Nanobody mutations against a UBP-type domain-containing protein

The target was a UBP-type domain-containing protein, with this sequence: MSVFKGIDTGVAPSGPGCGDCDADGSWWFHLRRCAQCGHIGCCDDSLGKHATAHNRETGHPIIQSYEPDETWMFDYRIDALVDGPQLAPPTHHPLAQPTPGPADRLPADWVQQLS

The starting nanobody, numbered sequentially rather than by an antibody scheme, was: EVQLVESGGGLVQPGGSLRLSCAASGRSLSLYNMAWYRQAPGKGRELVAGISYTGIPLYADSVKGRFTISRDNAKNTLYLQMNSLRPEDTAVYYCAALAVAKSFLLLLRPGYIDYWGQGTLVTVSS

Folding the sequences together gives this model.
Amino acid sequence: MSVFKGIDTGVAPSGPGCGDCDADGSWWFHLRRCAQCGHIGCCDDSLGKHATAHNRETGHPIIQSYEPDETWMFDYRIDALVDGPQLAPPTHHPLAQPTPGPADRLPADWVQQLS
Amino acid sequence: EVQLVESGGGLVQPGGSLRLSCAASGRSLSLYNMAWYRQAPGKGRELVAGISYTGIPLYADSVKGRFTISRDNAKNTLYLQMNSLRPEDTAVYYCAALAVAKSFLLLLRPGYIDYWGQGTLVTVSS
Repeated sequence: MSVFKGIDTGVAPSGPGCGDCDADGSWWFHLRRCAQCGHIGCCDDSLGKHATAHNRETGHPIIQSYEPDETWMFDYRIDALVDGPQLAPPTHHPLAQPTPGPADRLPADWVQQLS
Repeated sequence: EVQLVESGGGLVQPGGSLRLSCAASGRSLSLYNMAWYRQAPGKGRELVAGISYTGIPLYADSVKGRFTISRDNAKNTLYLQMNSLRPEDTAVYYCAALAVAKSFLLLLRPGYIDYWGQGTLVTVSS
């Protein structure tokens, strides 16, 4: 049971990738999960910055990385990494998930677009 | 809260080398994009080098080929190897940390840096 405001440890991820990227045909570098409602959104290095957009739209304050073997949480209210109860590890995010994704929307020259 | 402490500064002659270290405590450096900045007397802080949490480096043009940034997450330490030092490299050198949740390129913007060290002085003089 979660006792932290803004974290629901039982929340399910909204999908296997960034649903906003899926809707607008874009691609993501890394994924984040809203710790309050489970929204999966792309990181701030991605063009869409959908995890941050979700925070701005909903006010939900905390994200956790949705990348394999990463457990960090970030609180937008204080602009800092925080400790908190962890959401369940990604079960629909395979360890070999390419960064970035999804593969069918990734430009052949995506590495060059990062610089 | 992260604390950053630089060391390794000193007096060195032109053409010489120094290695700076930045020891971190409070949180693992694996959670941060890291940078070295420098500030010469009477000037603003300028980026010297950055390194992403995954190890991708970025260098200012003025130091490319002479300086190498690296990190050792097991020792929670950031390094700057400075070779072929010039008098214009004289400055106080600062360690900087930017949370992994933020864009790597915000390392270029000193106003967005989350934590700063206190600095270590490097003097390059004959």

All structures and binding effects described here were predicted by computer, not measured in a laboratory.

The first mutant was Tyr32Lys, at a CDR1 tyrosine that rested against the target's Leu81. It came out far behind the starting design in the prediction, so that design remained the baseline. No reliable binding arrangement emerged. A charged, flexible lysine was probably a poor substitute for an aromatic ring beside a hydrophobic leucine.

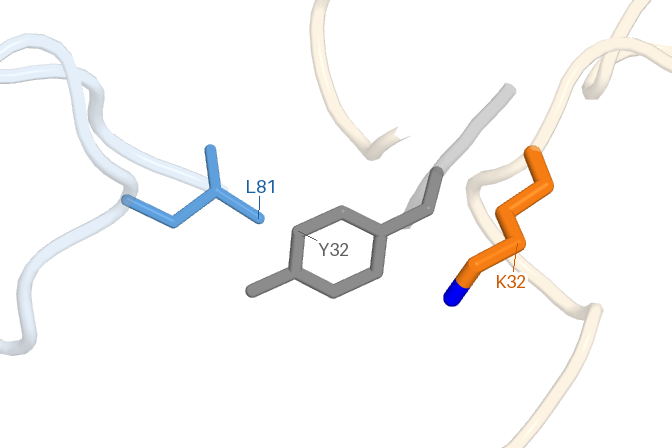
Tyr32Lys beside target Leu81, with the old side chain in gray, the new one in orange and the target residue in blue. Only one of the repeated predictions is pictured each time, with dashes for its possible hydrogen bonds; only those that persist from model to model count as bonds in the text.

Leu105Phe changed a CDR3 leucine that had no consistent contact with the target. Predicted affinity stayed about the same, and the leucine was retained. The phenylalanine reached target Leu114 and Ser115, but these lie at the very end of the chain, where extra packing may have been worth little.

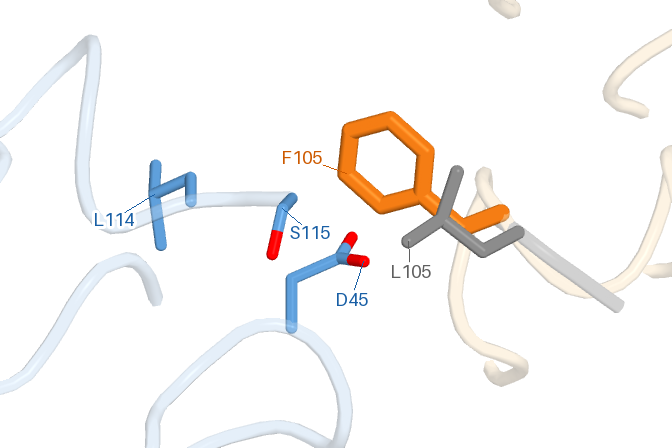
Leu105Phe with target Asp45, Leu114 and Ser115.

In CDR2, Tyr53Leu replaced a tyrosine that hydrogen-bonded to target His30. Predicted affinity decreased sharply, and the mutant could not be placed on the target with confidence. Leucine has neither a hydroxyl nor a ring, which suggested that hydrophobic bulk alone was not enough here.

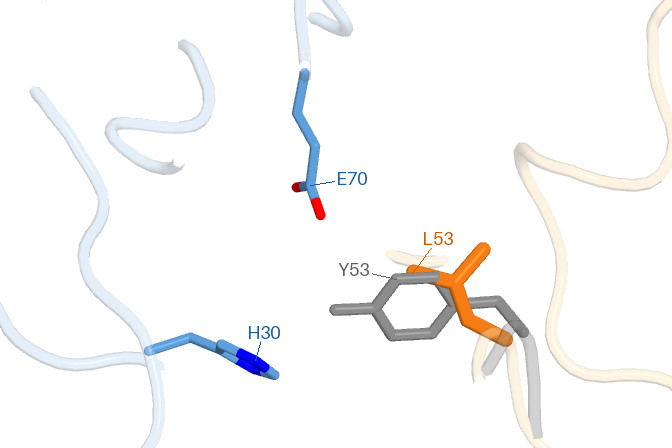
Tyr53Leu laid onto the earlier design's pose, with target His30 and Glu70.

Val100Pro altered a CDR3 valine that lay against target Trp72. This mutant was predicted to bind more tightly and became the baseline. The proline kept the Trp72 contact and also reached target Leu81, which the nanobody's Ala99 stopped touching. Farther away, the nanobody's Tyr53 gained hydrogen bonds to target Arg32 and Glu70 and packed against the glutamate. Proline's compact ring may have fitted the hydrophobic surface while holding the loop in a useful shape.

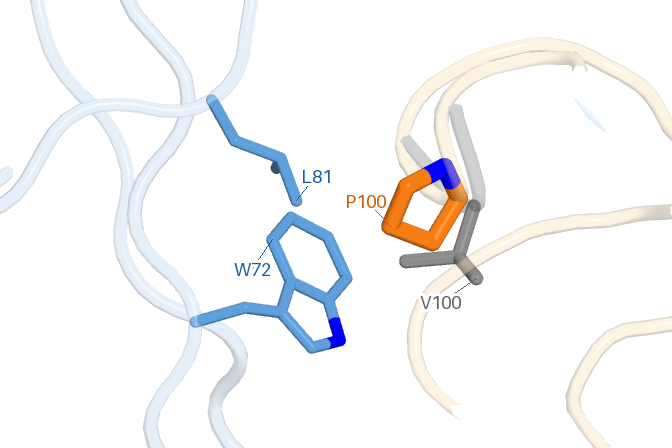
Val100Pro with target Trp72 and Leu81.

Pro100Phe exchanged that proline, in contact with target Trp72 and Leu81, for an aromatic residue. The mutant fell far behind in the prediction and had no dependable modelled complex. Although phenylalanine is hydrophobic, it was probably too large for the space, and it also removed proline's restraint on the backbone.

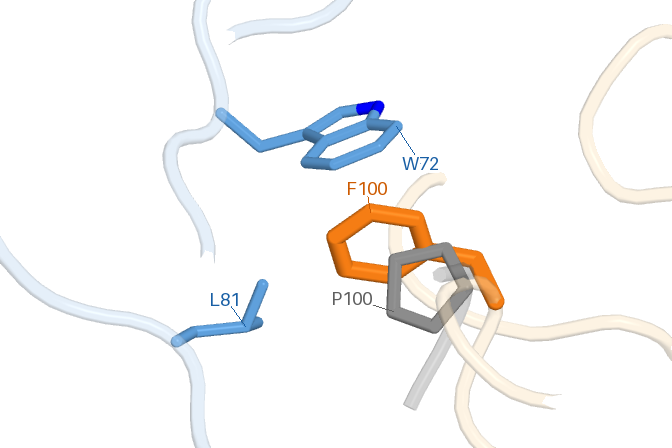
Pro100Phe with target Trp72 and Leu81.

Tyr32Val put a small branched side chain where the nanobody's tyrosine met target Leu81. A large decrease in predicted affinity followed, and the binding geometry became uncertain. With both lysine and valine faring poorly, the position seemed to need something neither offered, perhaps the broad face of a ring.

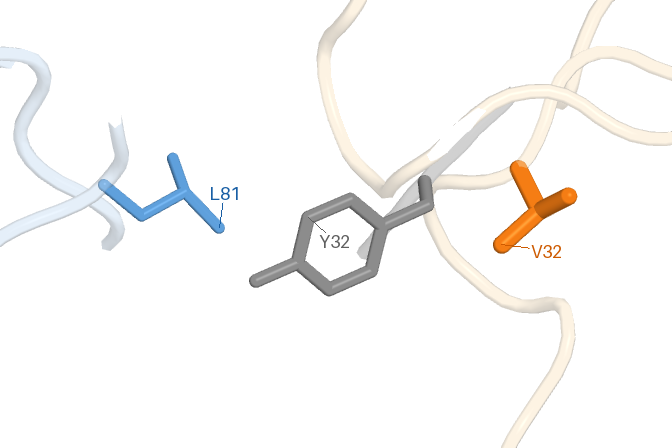
Tyr32Val beside target Leu81.

Tyr53Ile/Pro100Ile changed two contact residues: the tyrosine bonded to target Arg32 and Glu70, and the proline lying against target Trp72 and Leu81. The pair was predicted to bind much more weakly, with no convincing placement. Lost hydrogen bonds at position 53 or a poorer fit at position 100 could have been responsible, but their effects could not be separated.

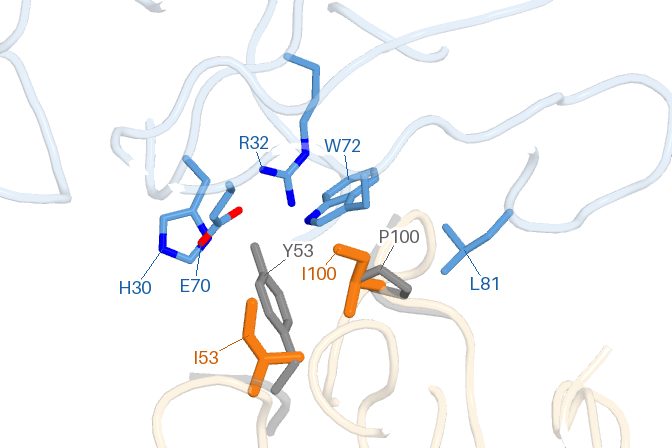
Tyr53Ile/Pro100Ile laid onto the earlier design's pose, with target His30, Arg32, Glu70, Trp72 and Leu81.

Asn33His concerned a CDR1 residue that made no lasting contact with the target. It came out ahead in the prediction and joined Pro100 in the baseline. The histidine made no lasting contact either, so the contacts did not explain the gain. An indirect effect on the neighbouring loops was one possibility.

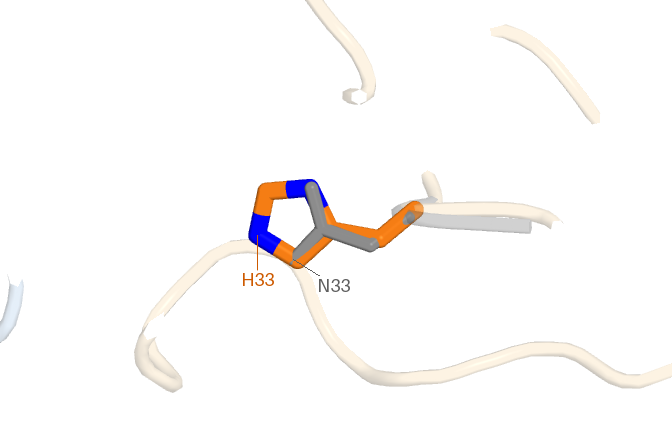
Asn33His, with no target residue close enough to be drawn.

Pro100Ala trimmed the residue touching target Trp72 and Leu81 to a methyl side chain. Predicted affinity dropped steeply. The alanine still met Trp72 but lost Leu81, while the nanobody's Ala99 shifted from target Phe74 to Leu81 and its Lys102 picked up Phe74. These rearrangements apparently could not make up for proline's packing and stiffness. A smaller residue had now fared poorly here, as had a larger one.

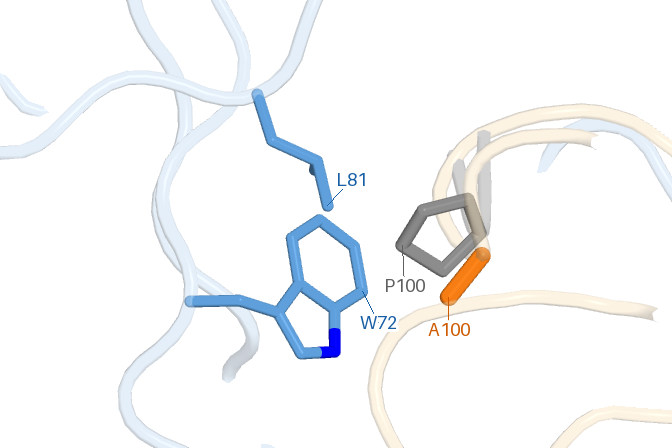
Pro100Ala with target Trp72 and Leu81.

Arg27Met/Pro100Met introduced two methionines. In CDR1, Arg27 had leaned on target Leu81 and formed a salt bridge with target Asp83, while Pro100 had touched target Trp72 and Leu81. The prediction put this mutant far behind and gave it no trustworthy orientation. Methionine can neither form a salt bridge nor restrain a backbone, so either mutation might have done the damage.

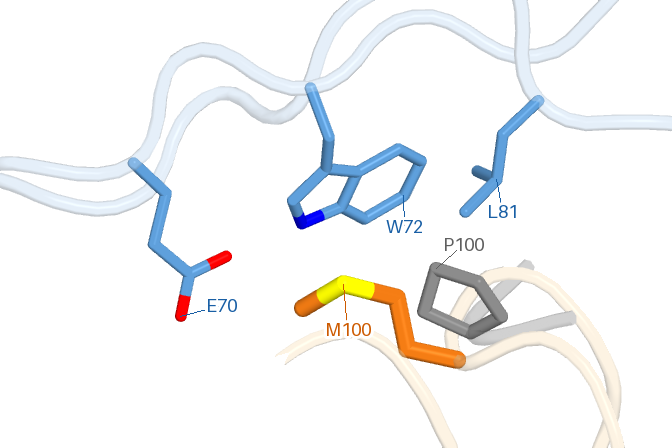
Pro100Met with target Glu70, Trp72 and Leu81.

Next came Tyr53Asp/Pro100Trp. In the baseline, Tyr53 hydrogen-bonded to target Glu70 and lay against both it and target Trp72, and Pro100 met target Trp72 and Leu81. Binding was predicted to be much weaker, and no clear complex formed in the model. The aspartate may have been repelled by Glu70, and the tryptophan may have crowded the hydrophobic patch, though neither was tested alone.

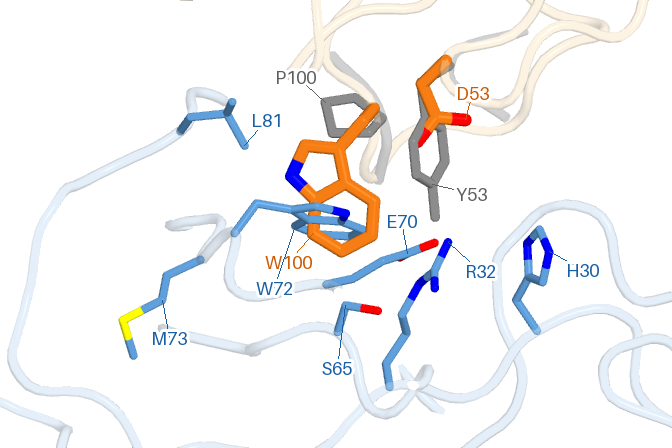
Tyr53Asp/Pro100Trp laid onto the earlier design's pose, with target His30, Arg32, Ser65, Glu70, Trp72, Met73 and Leu81.

Arg27Phe/Phe104Tyr replaced the arginine that engaged target Leu81 and Asp83, along with a CDR3 phenylalanine whose backbone hydrogen-bonded to target Asp45. Predicted affinity decreased greatly. Tyr104 preserved the backbone bond, whereas Phe27 held neither of the arginine's contacts. That made position 27 the likelier cause, although a cost from the added hydroxyl at position 104 could not be excluded.

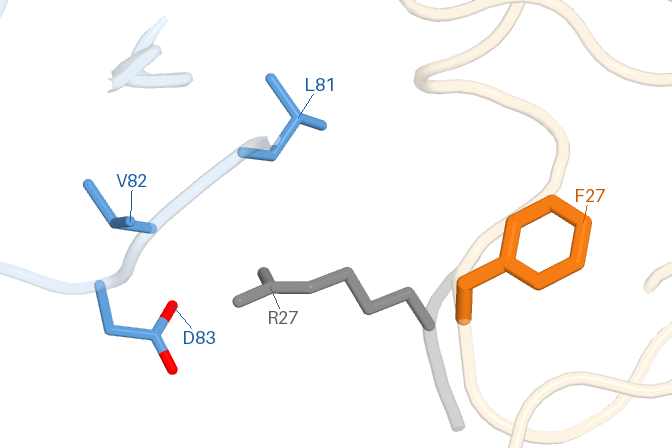
Arg27Phe with target Leu81, Val82 and Asp83.

Leu105Phe was then tried in the updated baseline, where the leucine only grazed target Asp45 and Leu114. The mutant came out about level in the prediction and was not adopted. As before, the ring settled against target Leu114 and Ser115, showing that added contact need not raise predicted affinity.

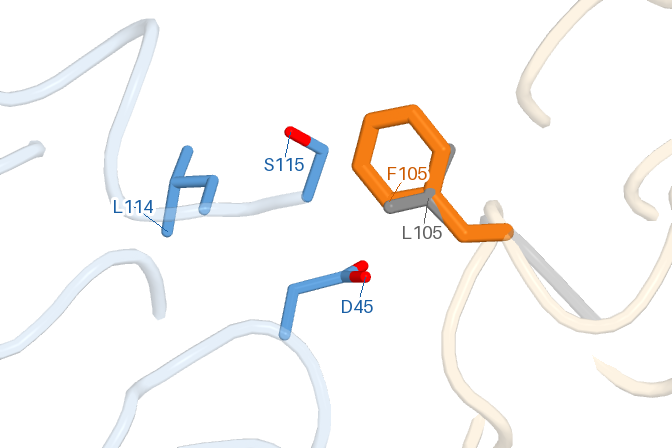
Leu105Phe with target Asp45, Leu114 and Ser115.

Tyr53Glu substituted an acid for the tyrosine that bonded to target Glu70 and packed against it and Trp72. This mutant was predicted to bind far more weakly. The glutamate gave up those contacts and merely brushed target His30 and Arg32. It lacked a ring to set against Trp72, and its carboxylate would be expected to repel Glu70 instead of donating a hydrogen bond to it.

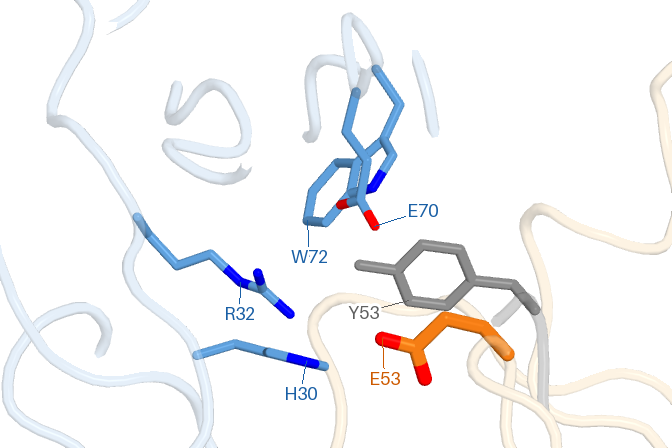
Tyr53Glu with target His30, Arg32, Glu70 and Trp72.

Ala101Leu enlarged a CDR3 alanine nestled against target Trp72 and Phe74. It landed far behind the baseline in the prediction, and its position on the target was unresolved. The alanine's methyl group probably filled the available room by the two rings, so a leucine would have pushed the loop away.

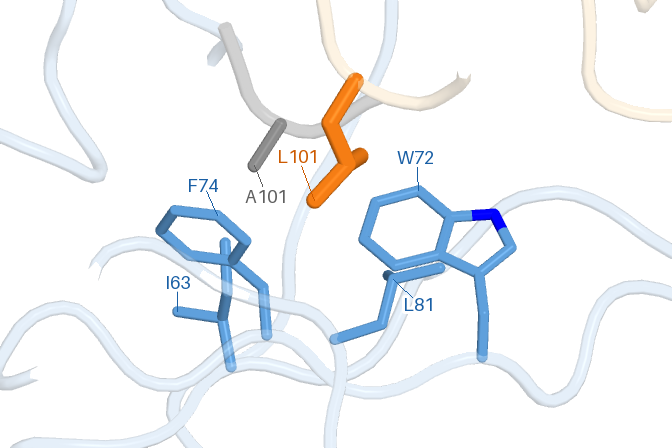
Ala101Leu with target Ile63, Trp72, Phe74 and Leu81.

Lys102Arg/Tyr112Ser combined two CDR3 mutations, one at a lysine salt-bridged to target Asp79 and one at a tyrosine with no regular target contact. Predicted affinity was essentially unchanged, and the baseline stood. The arginine bridged to both Asp44 and Asp79 of the target and touched its Phe74. Ser112 stayed out of the interface, and the nanobody's Tyr53 lost its contact with target Trp72. Gains and losses may have cancelled, or the extra salt bridge may have added little.

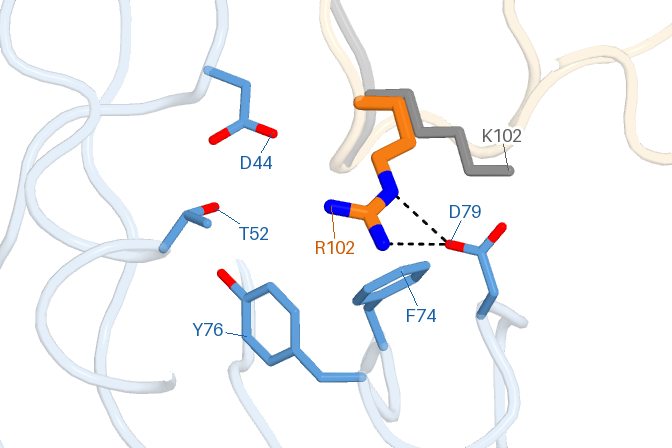
Lys102Arg with target Asp44, Thr52, Phe74, Tyr76 and Asp79.

Leu29Ile/Leu108Arg changed one leucine in CDR1 and another in CDR3, neither in steady contact with the target. Predicted affinity increased, and both mutations entered the baseline. Neither new residue engaged the target consistently, leaving the gain unexplained by contacts. A subtle change in loop shape or a long-range attraction between arginine and the acidic binding site was plausible, but neither mutation could be credited alone.

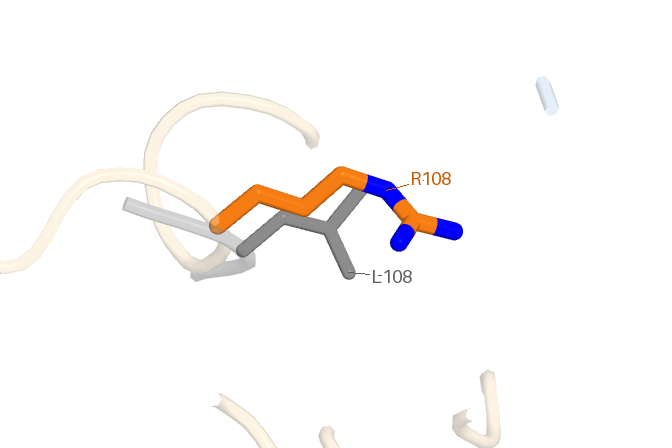
Leu108Arg, with no target residue close enough to be drawn.

Tyr53Thr/Thr54Glu altered adjacent CDR2 residues. Tyr53 had hydrogen-bonded to target Arg32 and Glu70 and packed against Glu70 and Trp72, while Thr54 had only skimmed target His30 and Glu70. The mutant came out behind in the prediction and was set aside. Thr53 made no stable contact, and Glu54 packed against and hydrogen-bonded to His30 but sat near the like charge of Glu70. The new bond probably could not offset that repulsion and the missing tyrosine.

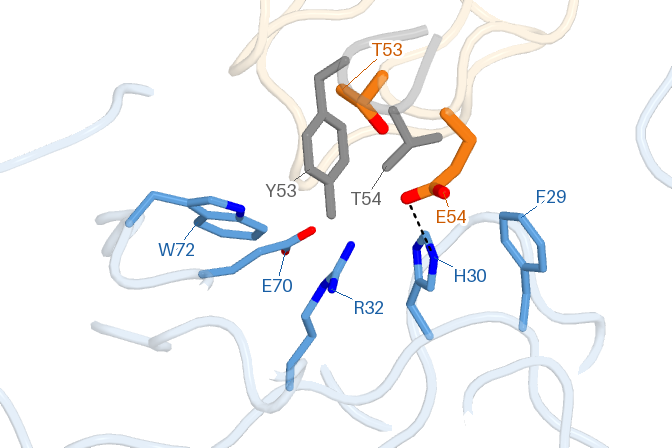
Tyr53Thr/Thr54Glu with target Phe29, His30, Arg32, Glu70 and Trp72.

The best design overall carried Leu29Ile/Asn33His/Val100Pro/Leu108Arg. It came out far ahead of the starting nanobody in the prediction, and its interface was modelled with confidence.

Its sequence was: EVQLVESGGGLVQPGGSLRLSCAASGRSISLYHMAWYRQAPGKGRELVAGISYTGIPLYADSVKGRFTISRDNAKNTLYLQMNSLRPEDTAVYYCAALAPAKSFLLLRRPGYIDYWGQGTLVTVSS

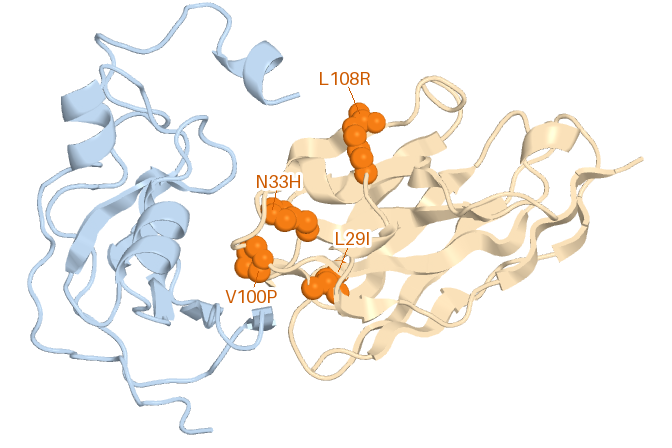
The whole final complex, with the target in pale blue, the nanobody in pale orange and the side chains that differ from the start as orange spheres.

The predictions favored a binder that fitted closely over the target's hydrophobic patch of Trp72, Phe74 and Leu81. The nanobody covered it with Leu31 and Tyr32 from CDR1 and the compact run of Ala99, Pro100 and Ala101 from CDR3. Proline was the best residue tried at position 100, alanine was preferred to leucine at 101, and tyrosine to lysine or valine at 32.

Around that patch, the predictions favored polar partners for a largely acidic rim. The nanobody's Tyr53 supplied a ring for target Trp72 and hydrogen bonds to target Arg32 and Glu70, and every mutant lacking it fell behind. Positive side chains at binder positions 27 and 102 paired with target Asp83 and Asp79, with lysine or arginine apparently acceptable at 102. The binder's Ser103 and the backbone of its Phe104 bonded to target Asp45. Outside the direct contacts, His33 and the Ile29/Arg108 pair were also favored, for reasons that remained unclear.

Against this target, the predictions argued for keeping both contact tyrosines, the proline and the salt bridges, and for avoiding bulky side chains at binder positions 100 and 101, alanine at 100, and aliphatic or acidic replacements at 53.